The site considered here, on an HMA domain-containing protein from Flavobacteriaceae, is built mostly of loops and strands in which acidic, basic and nonpolar residues lie close together. A binder must cover this mixed surface while compensating the polar groups it strips of water. All complexes described are computational models, and the binding outcomes are predictions drawn from them rather than measurements.

Target sequence: MEQLQTITFGVQGNCGMCKSTIEKSVNSVNGVSNSVWESEKKEIEISFNASKTNETAIHNAIAASGYRTDIVPENEEAYKNLPGCCKYTK

Starting binder, a 122-residue nanobody: QVQLQESGGGLVQAGGSLRLSCAASGTDVSKNSSGWYRQAPGKERELVAGILSDGRTAYADSVKGRFTISRDNAKNTVYLQMNSLKPEDTAVYYCAVIIRDEALGGRLNIYWGQGTQVTVSS

In silico complex, binder last:
Amino acid sequence: MEQLQTITFGVQGNCGMCKSTIEKSVNSVNGVSNSVWESEKKEIEISFNASKTNETAIHNAIAASGYRTDIVPENEEAYKNLPGCCKYTK
Amino acid sequence: QVQLQESGGGLVQAGGSLRLSCAASGTDVSKNSSGWYRQAPGKERELVAGILSDGRTAYADSVKGRFTISRDNAKNTVYLQMNSLKPEDTAVYYCAVIIRDEALGGRLNIYWGQGTQVTVSS
């Protein structure tokens, strides 16, 4: 069953390299069809199949790539491995 | 200055219940995302339950159906109702608020409380 949903939430990032990494991490979650991170607002909009995944899993995937979300802090080791232009002030 | 004061922790037997409270000052919990996190000794701090400014909630799989996050905007307080507690829930529980700083281009700042100990005995 497809249960398509679109959600928006905050994701910290600085640059186009951040955008690429954030979107790639989200798009790799099974059930996500599309994601767009907007750098000025620091928000991501995600379309996904709620029968296959959920918002929590998406937050965790972003945090695991080193980027803080509205409700999940960044993974420390992943953050340390980000390129310098992507390292926001913690 | 943002300050978060957790309360409601303690010792409880397995199967019991506790309600944690996080009283916030210096910020409005109705306009920000907030949540409860826990850290057991030797482990990383993990999300337990979160609530976004628009009211959507998120839970760790290990607590779904047992824990409920809520907030009282009039009291500027976030709650975690913990039912059917297990020894595995033993940890220090931290409240956090994530605040968007518009003056810094929408930067997400996280503020932590000092934590409250929850111990679940078998």
């Amino acid at each position: 069953m497809e249960q398509l949903q679109t959600i928006t939430f905050g994701v910290q990032g600085n640059c186009g390299m951040c955008k690429s990494t954030i979107e790639k991490s989200v798009n790799s979650v099974n059930g996500v069809s599309n994601s767009v991170w907007e750098s000025e607002k620091k928000e991501i909009e995600i379309s996904f199949n709620a029968s296959k995944t959920n918002e929590t899993a998406i937050h965790n995937a972003i945090a695991a790539s080193g980027y803080r979300t509205d409700i999940v802090p960044e993974n420390e080791e992943a953050y340390k491995n980000l390129p310098g232009c992507c390292k926001y002030t913690k | 200055q943002v300050q978060l004061q957790e309360s409601g922790g303690g010792l409880v037997q397995a199967g019991g219940s506790l309600r944690l409270s996080c009283a916030a000052s210096g910020t409005d919990v109705s306009k920000n995302s907030s949540g409860w996190y826990r850290q057991a000794p030797g482990k990383e701090r993990e999300l337990v339950a979160g609530i976004l400014s628009d009211g959507r909630t998120a839970y760790a799989d290990s607590v779904k159906g047992r824990f409920t996050i809520s907030r009282d905007n009039a009291k500027n307080t976030v709650y975690l109702q913990m039912n059917s507690l297990k020894p595995e829930d033993t940890a220090v529980y931290y409240c956090a608020v994530i605040i968007r700083d518009e003056a810094l281009g929408g930067r997400l700042n996280i503020y932590w409380g000092q934590g409250t100990q929850v111990t679940v005995s078998s």

Numbering runs sequentially along each chain, without an antibody scheme. Every replacement is in the binder, and each mutant is built on and compared with the baseline, the best design up to that point.

## Mutant 1: positions 56 and 107

The binder's Arg56, in CDR2, rests against target Ile7, hydrogen-bonds to the Thr8 backbone and forms a salt bridge with Glu55. Its Arg107, in CDR3, lies against target Gln12 and Thr89. Variant p.Arg56Leu + p.Arg107Leu is predicted to be strongly affinity-lowering. No reliable pose emerges. Leucine cannot reproduce the polar bonds of Arg56, a plausible cause, although either replacement could contribute.

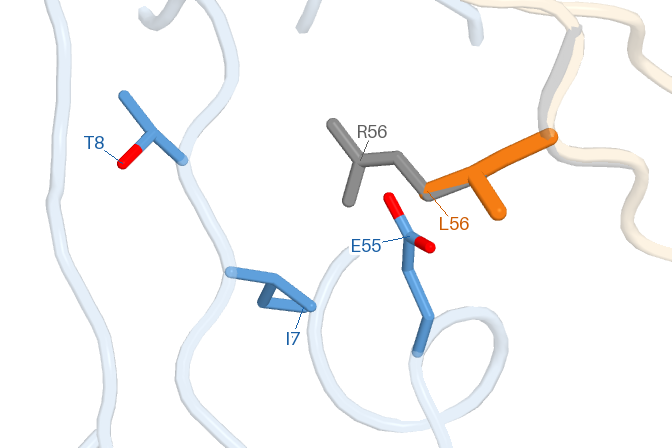
Replacement p.Arg56Leu laid onto the baseline pose near target Ile7, Thr8 and Glu55, with the old side chain gray, the new one orange and target residues blue. Dashes in these pictures mark polar contacts in a single prediction; the text counts only contacts that most of the models share.

## Mutant 2: positions 50 and 100

Gly50 of CDR2 only grazes target Ile71, while Arg100 of CDR3 hydrogen-bonds to the backbone of target Lys41 and Lys42. With p.Gly50Tyr + p.Arg100Glu, the binder is expected to grip the target far worse. The complex cannot be modelled with confidence. Glutamate cannot donate hydrogen bonds to backbone carbonyls, and tyrosine may crowd the space over glycine; the two effects are not separable.

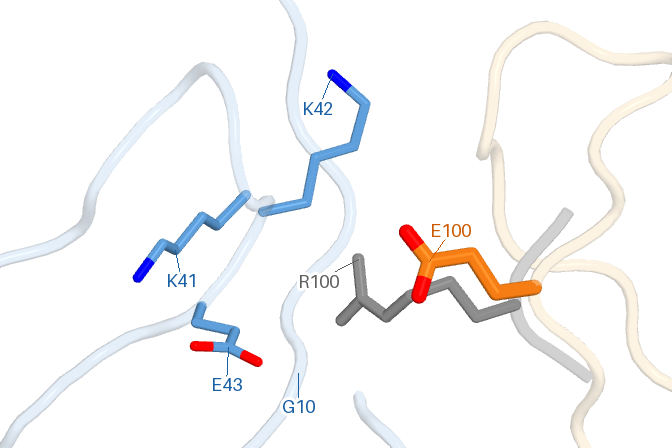
Replacement p.Arg100Glu laid onto the baseline pose, with target Lys41, Lys42 and Glu43.

## Mutant 3: positions 50 and 107

The pair p.Gly50Asn + p.Arg107Leu alters the glycine near target Ile71 and the arginine against target Gln12 and Thr89. The predicted outcome for binding is a steep decline, with no dependable pose. Even a modest side chain may fit poorly at position 50, or leucine may be unsuited to the polar neighbours of position 107.

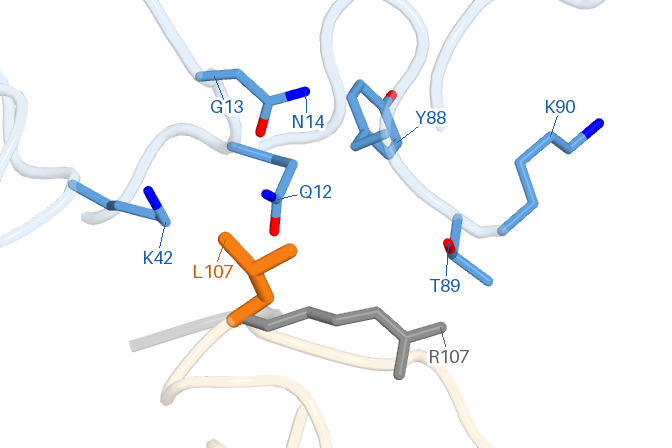
Replacement p.Arg107Leu laid onto the baseline pose, with target Gln12, Tyr88 and Thr89.

## Mutant 4: positions 50 and 106

Gly50 skims target Ile71, and Gly106 of CDR3 skims target Lys42. It seems from the model that p.Gly50Phe + p.Gly106Glu is highly unfavorable to binding. The binder finds no convincing placement. Three different side chains at position 50 have now accompanied large losses, which suggests limited room, though none is tested alone.

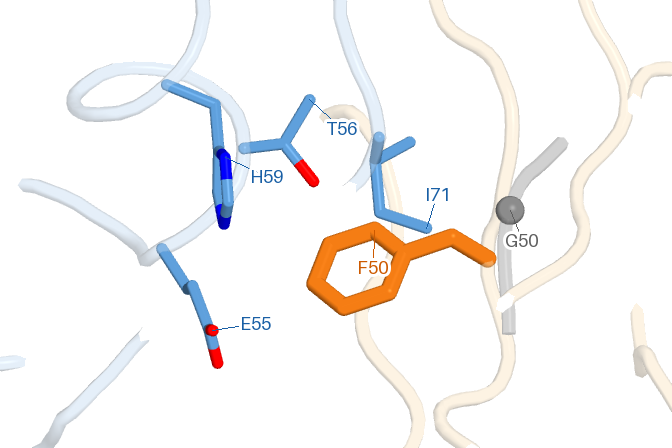
Replacement p.Gly50Phe, with target Glu55, Thr56, His59 and Ile71.

## Mutant 5: positions 33 and 109

Ser33 of CDR1 sits against target Asp70, and Asn109 of CDR3 makes marginal contact with target Arg68. Variant p.Ser33Glu + p.Asn109Gln is predicted to be affinity-lowering. The binder adopts a different pose, in which Glu33 forms a salt bridge with target Lys19 and hydrogen-bonds to Ser39, but presses against the like-charged Glu38. Gln109 has no steady partner. Repulsion from target Asp70 may disfavor the original arrangement.

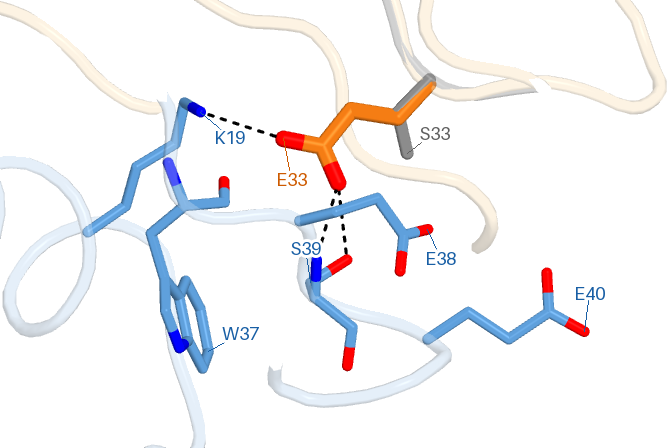
Replacement p.Ser33Glu, with the old binder laid onto the new pose near target Lys19, Glu38 and Ser39.

## Mutant 6: positions 56 and 105

Arg56 engages target Ile7, Thr8 and Glu55, whereas Gly105 of CDR3 merely brushes target Glu40 and Lys42. With p.Arg56Ser + p.Gly105Asn, the modelled binder grips the target worse. Its pose is uncertain. Serine is polar but short and uncharged, so it probably cannot stand in for arginine; the loss of a flexible glycine may also matter.

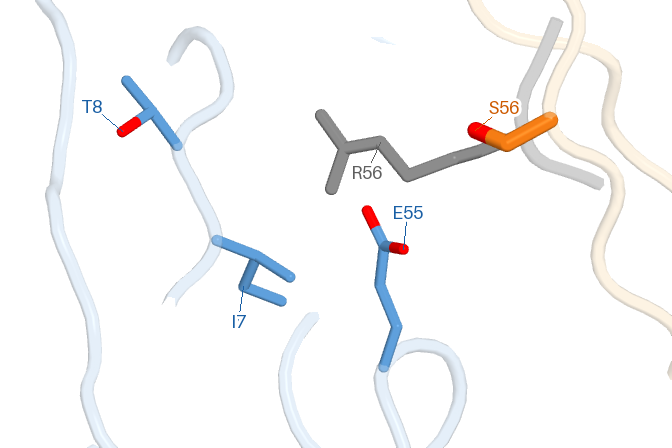
Replacement p.Arg56Ser laid onto the baseline pose, with target Ile7, Thr8 and Glu55.

## Mutant 7: positions 56 and 109

The change p.Arg56Ile + p.Asn109Trp replaces the partner of target Thr8 and Glu55, together with the asparagine at the edge of target Arg68. The computed outcome for binding is a large decline, and no trustworthy complex results. Isoleucine cannot form the salt bridge, which may be explanation enough, but the bulky tryptophan remains a possible cause.

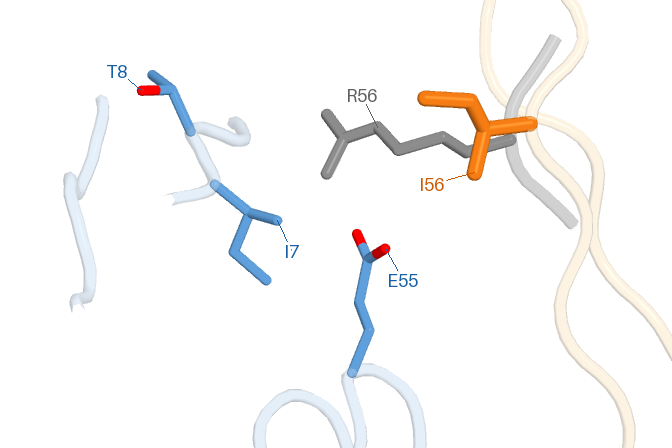
Replacement p.Arg56Ile laid onto the baseline pose, with target Ile7, Thr8 and Glu55.

## Mutant 8: positions 33 and 108

Ser33 adjoins target Asp70. Leu108 of CDR3 nestles among target Gly10, Val11, Gln12 and Thr69, with backbone hydrogen bonds to Gln12 and Arg68. In the prediction, p.Ser33Tyr + p.Leu108Ile appears very unfavorable to binding. The pose is unresolved. Isoleucine branches nearer the backbone than leucine and might disturb those bonds, or tyrosine may be too large beside target Asp70.

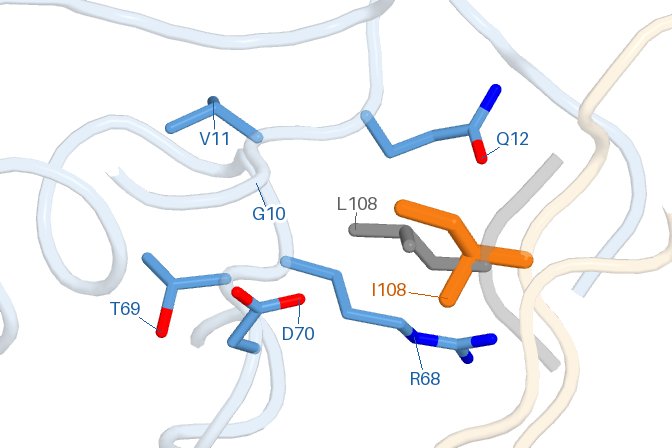
Replacement p.Leu108Ile laid onto the baseline pose, with target Gly10, Val11, Gln12, Arg68 and Thr69.

## Mutant 9: position 100

The single replacement p.Arg100Leu changes the residue bonded to the backbone of target Lys41 and Lys42. It is predicted to be sharply affinity-lowering, and leaves no credible pose. Here the loss belongs to one position. Neither leucine nor the earlier glutamate has a side-chain hydrogen-bond donor, so arginine's long reach and donor groups are probably what this loop needs.

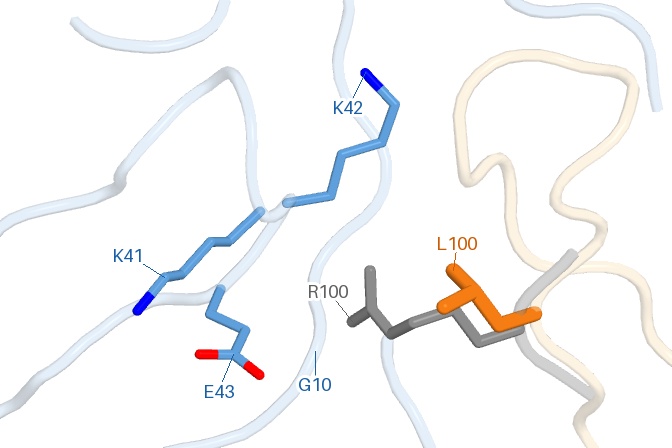
Replacement p.Arg100Leu laid onto the baseline pose, with target Gly10, Lys41 and Lys42.

## Mutant 10: position 108

Leu108 fills the space between target Gly10, Val11, Gln12 and Thr69. With p.Leu108Asp alone, the binder is predicted to grip the target much worse. No well-defined complex forms. Aspartate likely gives up nonpolar contact while carrying a charge into an enclosed position. Taken with the isoleucine mutant, this suggests that shape may matter as well as hydrophobicity.

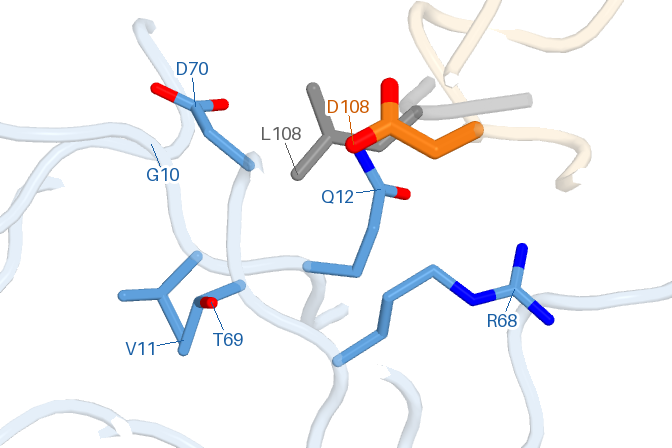
Replacement p.Leu108Asp, with target Gly10, Val11, Gln12 and Thr69.

## Mutant 11: positions 107 and 109

Arg107 lies along target Gln12 and Thr89, and Asn109 just reaches target Arg68. The binder receives p.Arg107Gln + p.Asn109Asp. The predicted outcome for binding is an improvement, and this mutant becomes the baseline.

Gln107 keeps both contacts and adds a hydrogen bond to the target's Thr89 backbone, while Asp109 lightly touches target Arg68 and Thr89. Elsewhere, binder Tyr37, Leu52 and Leu108 gain contact with target Ile71, Asp70 and Arg68, respectively, and binder Ile98 loses Ile71. The new bond may help, as may a less positive loop near target Arg68, but neither replacement can be credited alone.

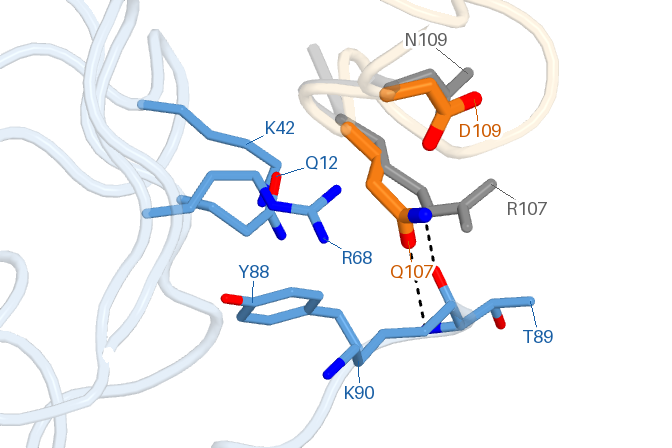
Replacements p.Arg107Gln + p.Asn109Asp, with target Gln12, Arg68 and Thr89.

## Mutant 12: positions 56 and 107

In this baseline, Arg56 bonds to target Thr8 and Glu55, and Gln107 contacts target Gln12 and Thr89. The model suggests that p.Arg56Tyr + p.Gln107Asn is strongly unfavorable to binding. The pose changes: Tyr56 hydrogen-bonds to target Gln12 and leans on Gln12 and Arg68, while Asn107 scarcely meets target Asn60. Removing the salt bridge and shortening the amide side chain may together release the original orientation.

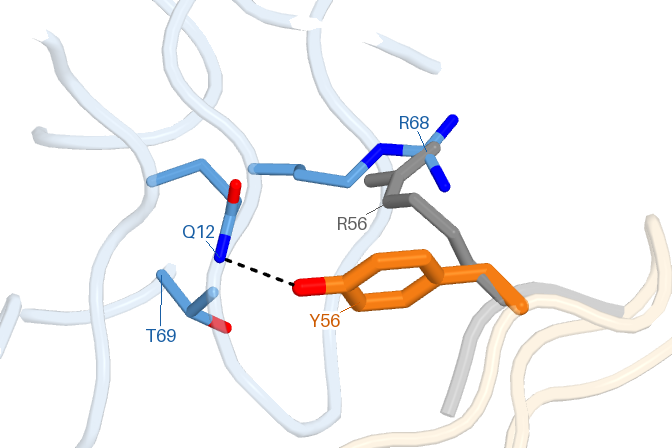
Replacement p.Arg56Tyr, with the old binder laid onto the new pose near target Gln12, Arg68 and Thr69.

## Mutant 13: position 110

Ile110 of CDR3 rests against target Arg68 and Pro73. Variant p.Ile110Tyr is predicted to be affinity-enhancing and is carried forward. Tyr110 retains those neighbours, extends over target Ile71 and Val72, and hydrogen-bonds to the backbone of Thr69, Ile71 and Val72, although binder Leu108 loses its packing with target Arg68. Tyrosine probably suits this loop because its ring covers nonpolar surface while its hydroxyl satisfies main-chain groups that isoleucine cannot.

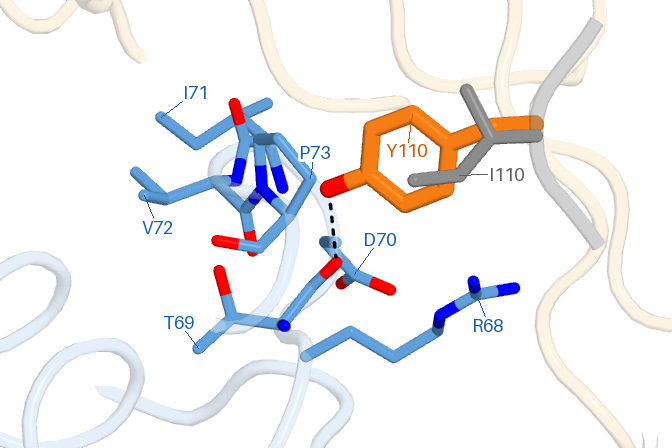
Replacement p.Ile110Tyr, with the target loop from Arg68 to Pro73.

## Mutant 14: positions 54 and 98

Asp54 of CDR2 has no persistent target contact, and Ile98 of CDR3 abuts target Asp70. With p.Asp54Gly + p.Ile98Leu, the binder is expected to grip the target better, so both replacements enter the baseline. Gly54 still has no steady partner, and Leu98 still meets target Asp70, so these contacts do not explain the gain. An indirect adjustment of the loops is possible, since binder Arg56 now also packs against target Glu55, and binder Leu108 against target Lys42 and Arg68.

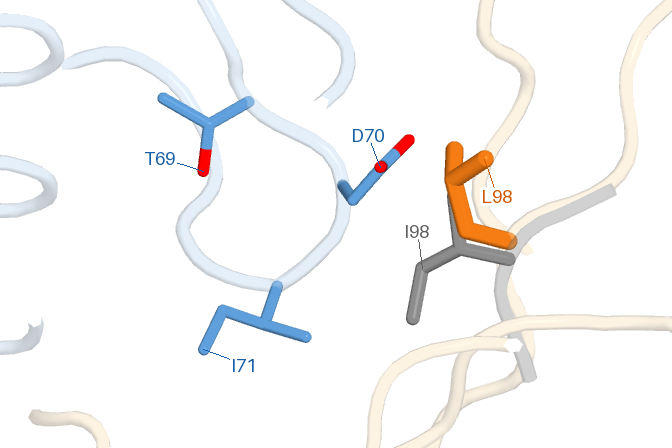
Replacement p.Ile98Leu, with target Thr69, Asp70 and Ile71.

## Mutant 15: position 56

Arg56 lies against target Ile7 and Glu55, retaining its salt bridge and its hydrogen bond to the Thr8 backbone. The only change made is p.Arg56Val. The modelled outcome for binding is a severe decline, without a reliable pose. This isolates what the leucine, serine, isoleucine and tyrosine mutants suggest: the position appears to need arginine's combination of length, positive charge and hydrogen-bond donors.

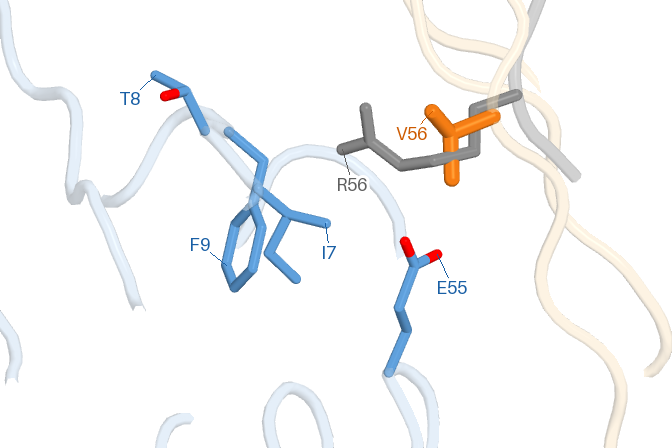
Replacement p.Arg56Val, with target Ile7, Thr8, Phe9 and Glu55.

## Mutant 16: positions 98 and 110

Leu98 contacts target Asp70. Tyr110 covers target Arg68, Ile71, Val72 and Pro73 and bonds to the backbone from Thr69 to Val72. Placed in the baseline, p.Leu98Ile + p.Tyr110Arg seems highly unfavorable to predicted binding.

Ile98 keeps its contact. Arg110 bonds to the backbone of target Thr69 and Asp70 but packs only against Pro73, and binder Leu108 loses its packing with target Lys42 and Arg68. Because earlier baselines accommodate Ile98, loss of the aromatic ring is the likelier cause, though it is not isolated.

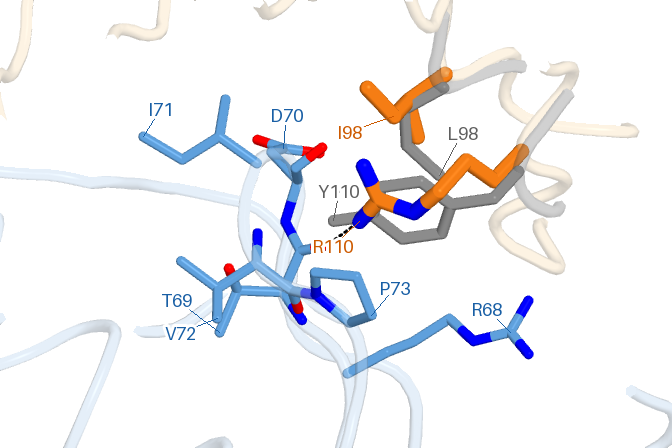
Replacements p.Leu98Ile + p.Tyr110Arg, with the target loop from Arg68 to Pro73.

## Mutant 17: position 106

Gly106 makes only glancing contact with target Lys42. Variant p.Gly106Trp is predicted to be affinity-preserving, and the baseline is kept. Trp106 settles against target Lys41, and the backbone of binder Gly105 gains a hydrogen bond to target Lys42. However, binder Leu52, Gln107 and Leu108 lose packing with target Asp70, Gln12 and Lys42, respectively. The gains and losses apparently cancel.

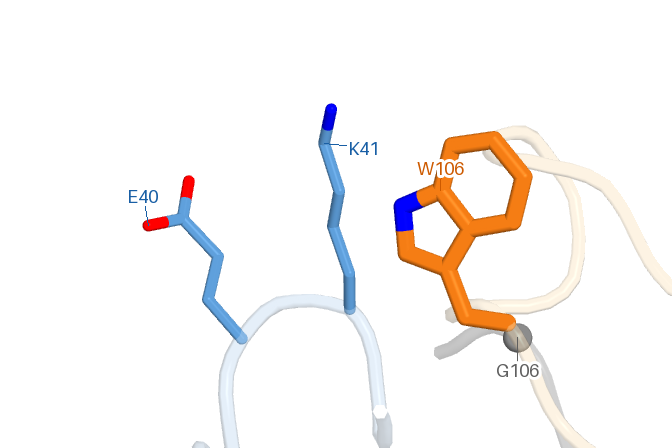
Replacement p.Gly106Trp, with target Glu40 and Lys41.

## The resulting design and its site

The best design overall is mutant 14, carrying p.Asp54Gly + p.Ile98Leu + p.Arg107Gln + p.Asn109Asp + p.Ile110Tyr. It is predicted to bind far better than the starting nanobody, with a confidently modelled interface.

Final sequence: QVQLQESGGGLVQAGGSLRLSCAASGTDVSKNSSGWYRQAPGKERELVAGILSGGRTAYADSVKGRFTISRDNAKNTVYLQMNSLKPEDTAVYYCAVLIRDEALGGQLDYYWGQGTQVTVSS

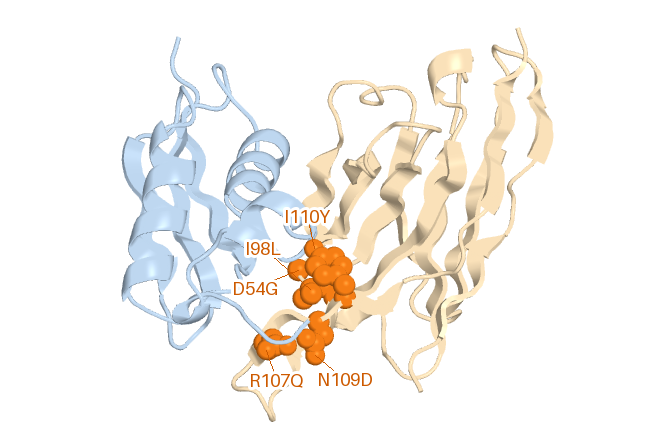
The final complex, with the target pale blue, the binder pale orange and the side chains that differ from the start shown as orange spheres.

The predictions favor a binder that pairs close packing with hydrogen bonds to the target's backbone. Single replacements give the clearest support at four binder positions: arginine at 56 for target Thr8 and Glu55, arginine at 100 for the backbone of target Lys41 and Lys42, leucine at 108 against target Gly10 to Gln12, and tyrosine at 110 along target Arg68 to Pro73. Glutamine at 107 with aspartate at 109, and glycine at 54 with leucine at 98, are favored only as pairs.

Around this core, binder Tyr37, Leu47, Leu52 and Trp112 cover the nonpolar target stretch from Ile71 to Pro73, while binder Tyr59 and Asp61 hydrogen-bond to target Thr56 and Asn54, respectively. These residues are never varied, so their importance is untested.

The predictions argue against nonpolar substitutes for either anchoring arginine and against an acid at position 108. Less certainly, they disfavor larger residues at positions 33 and 50 and arginine at 110. Bulk at position 106 is tolerated but brings no predicted gain.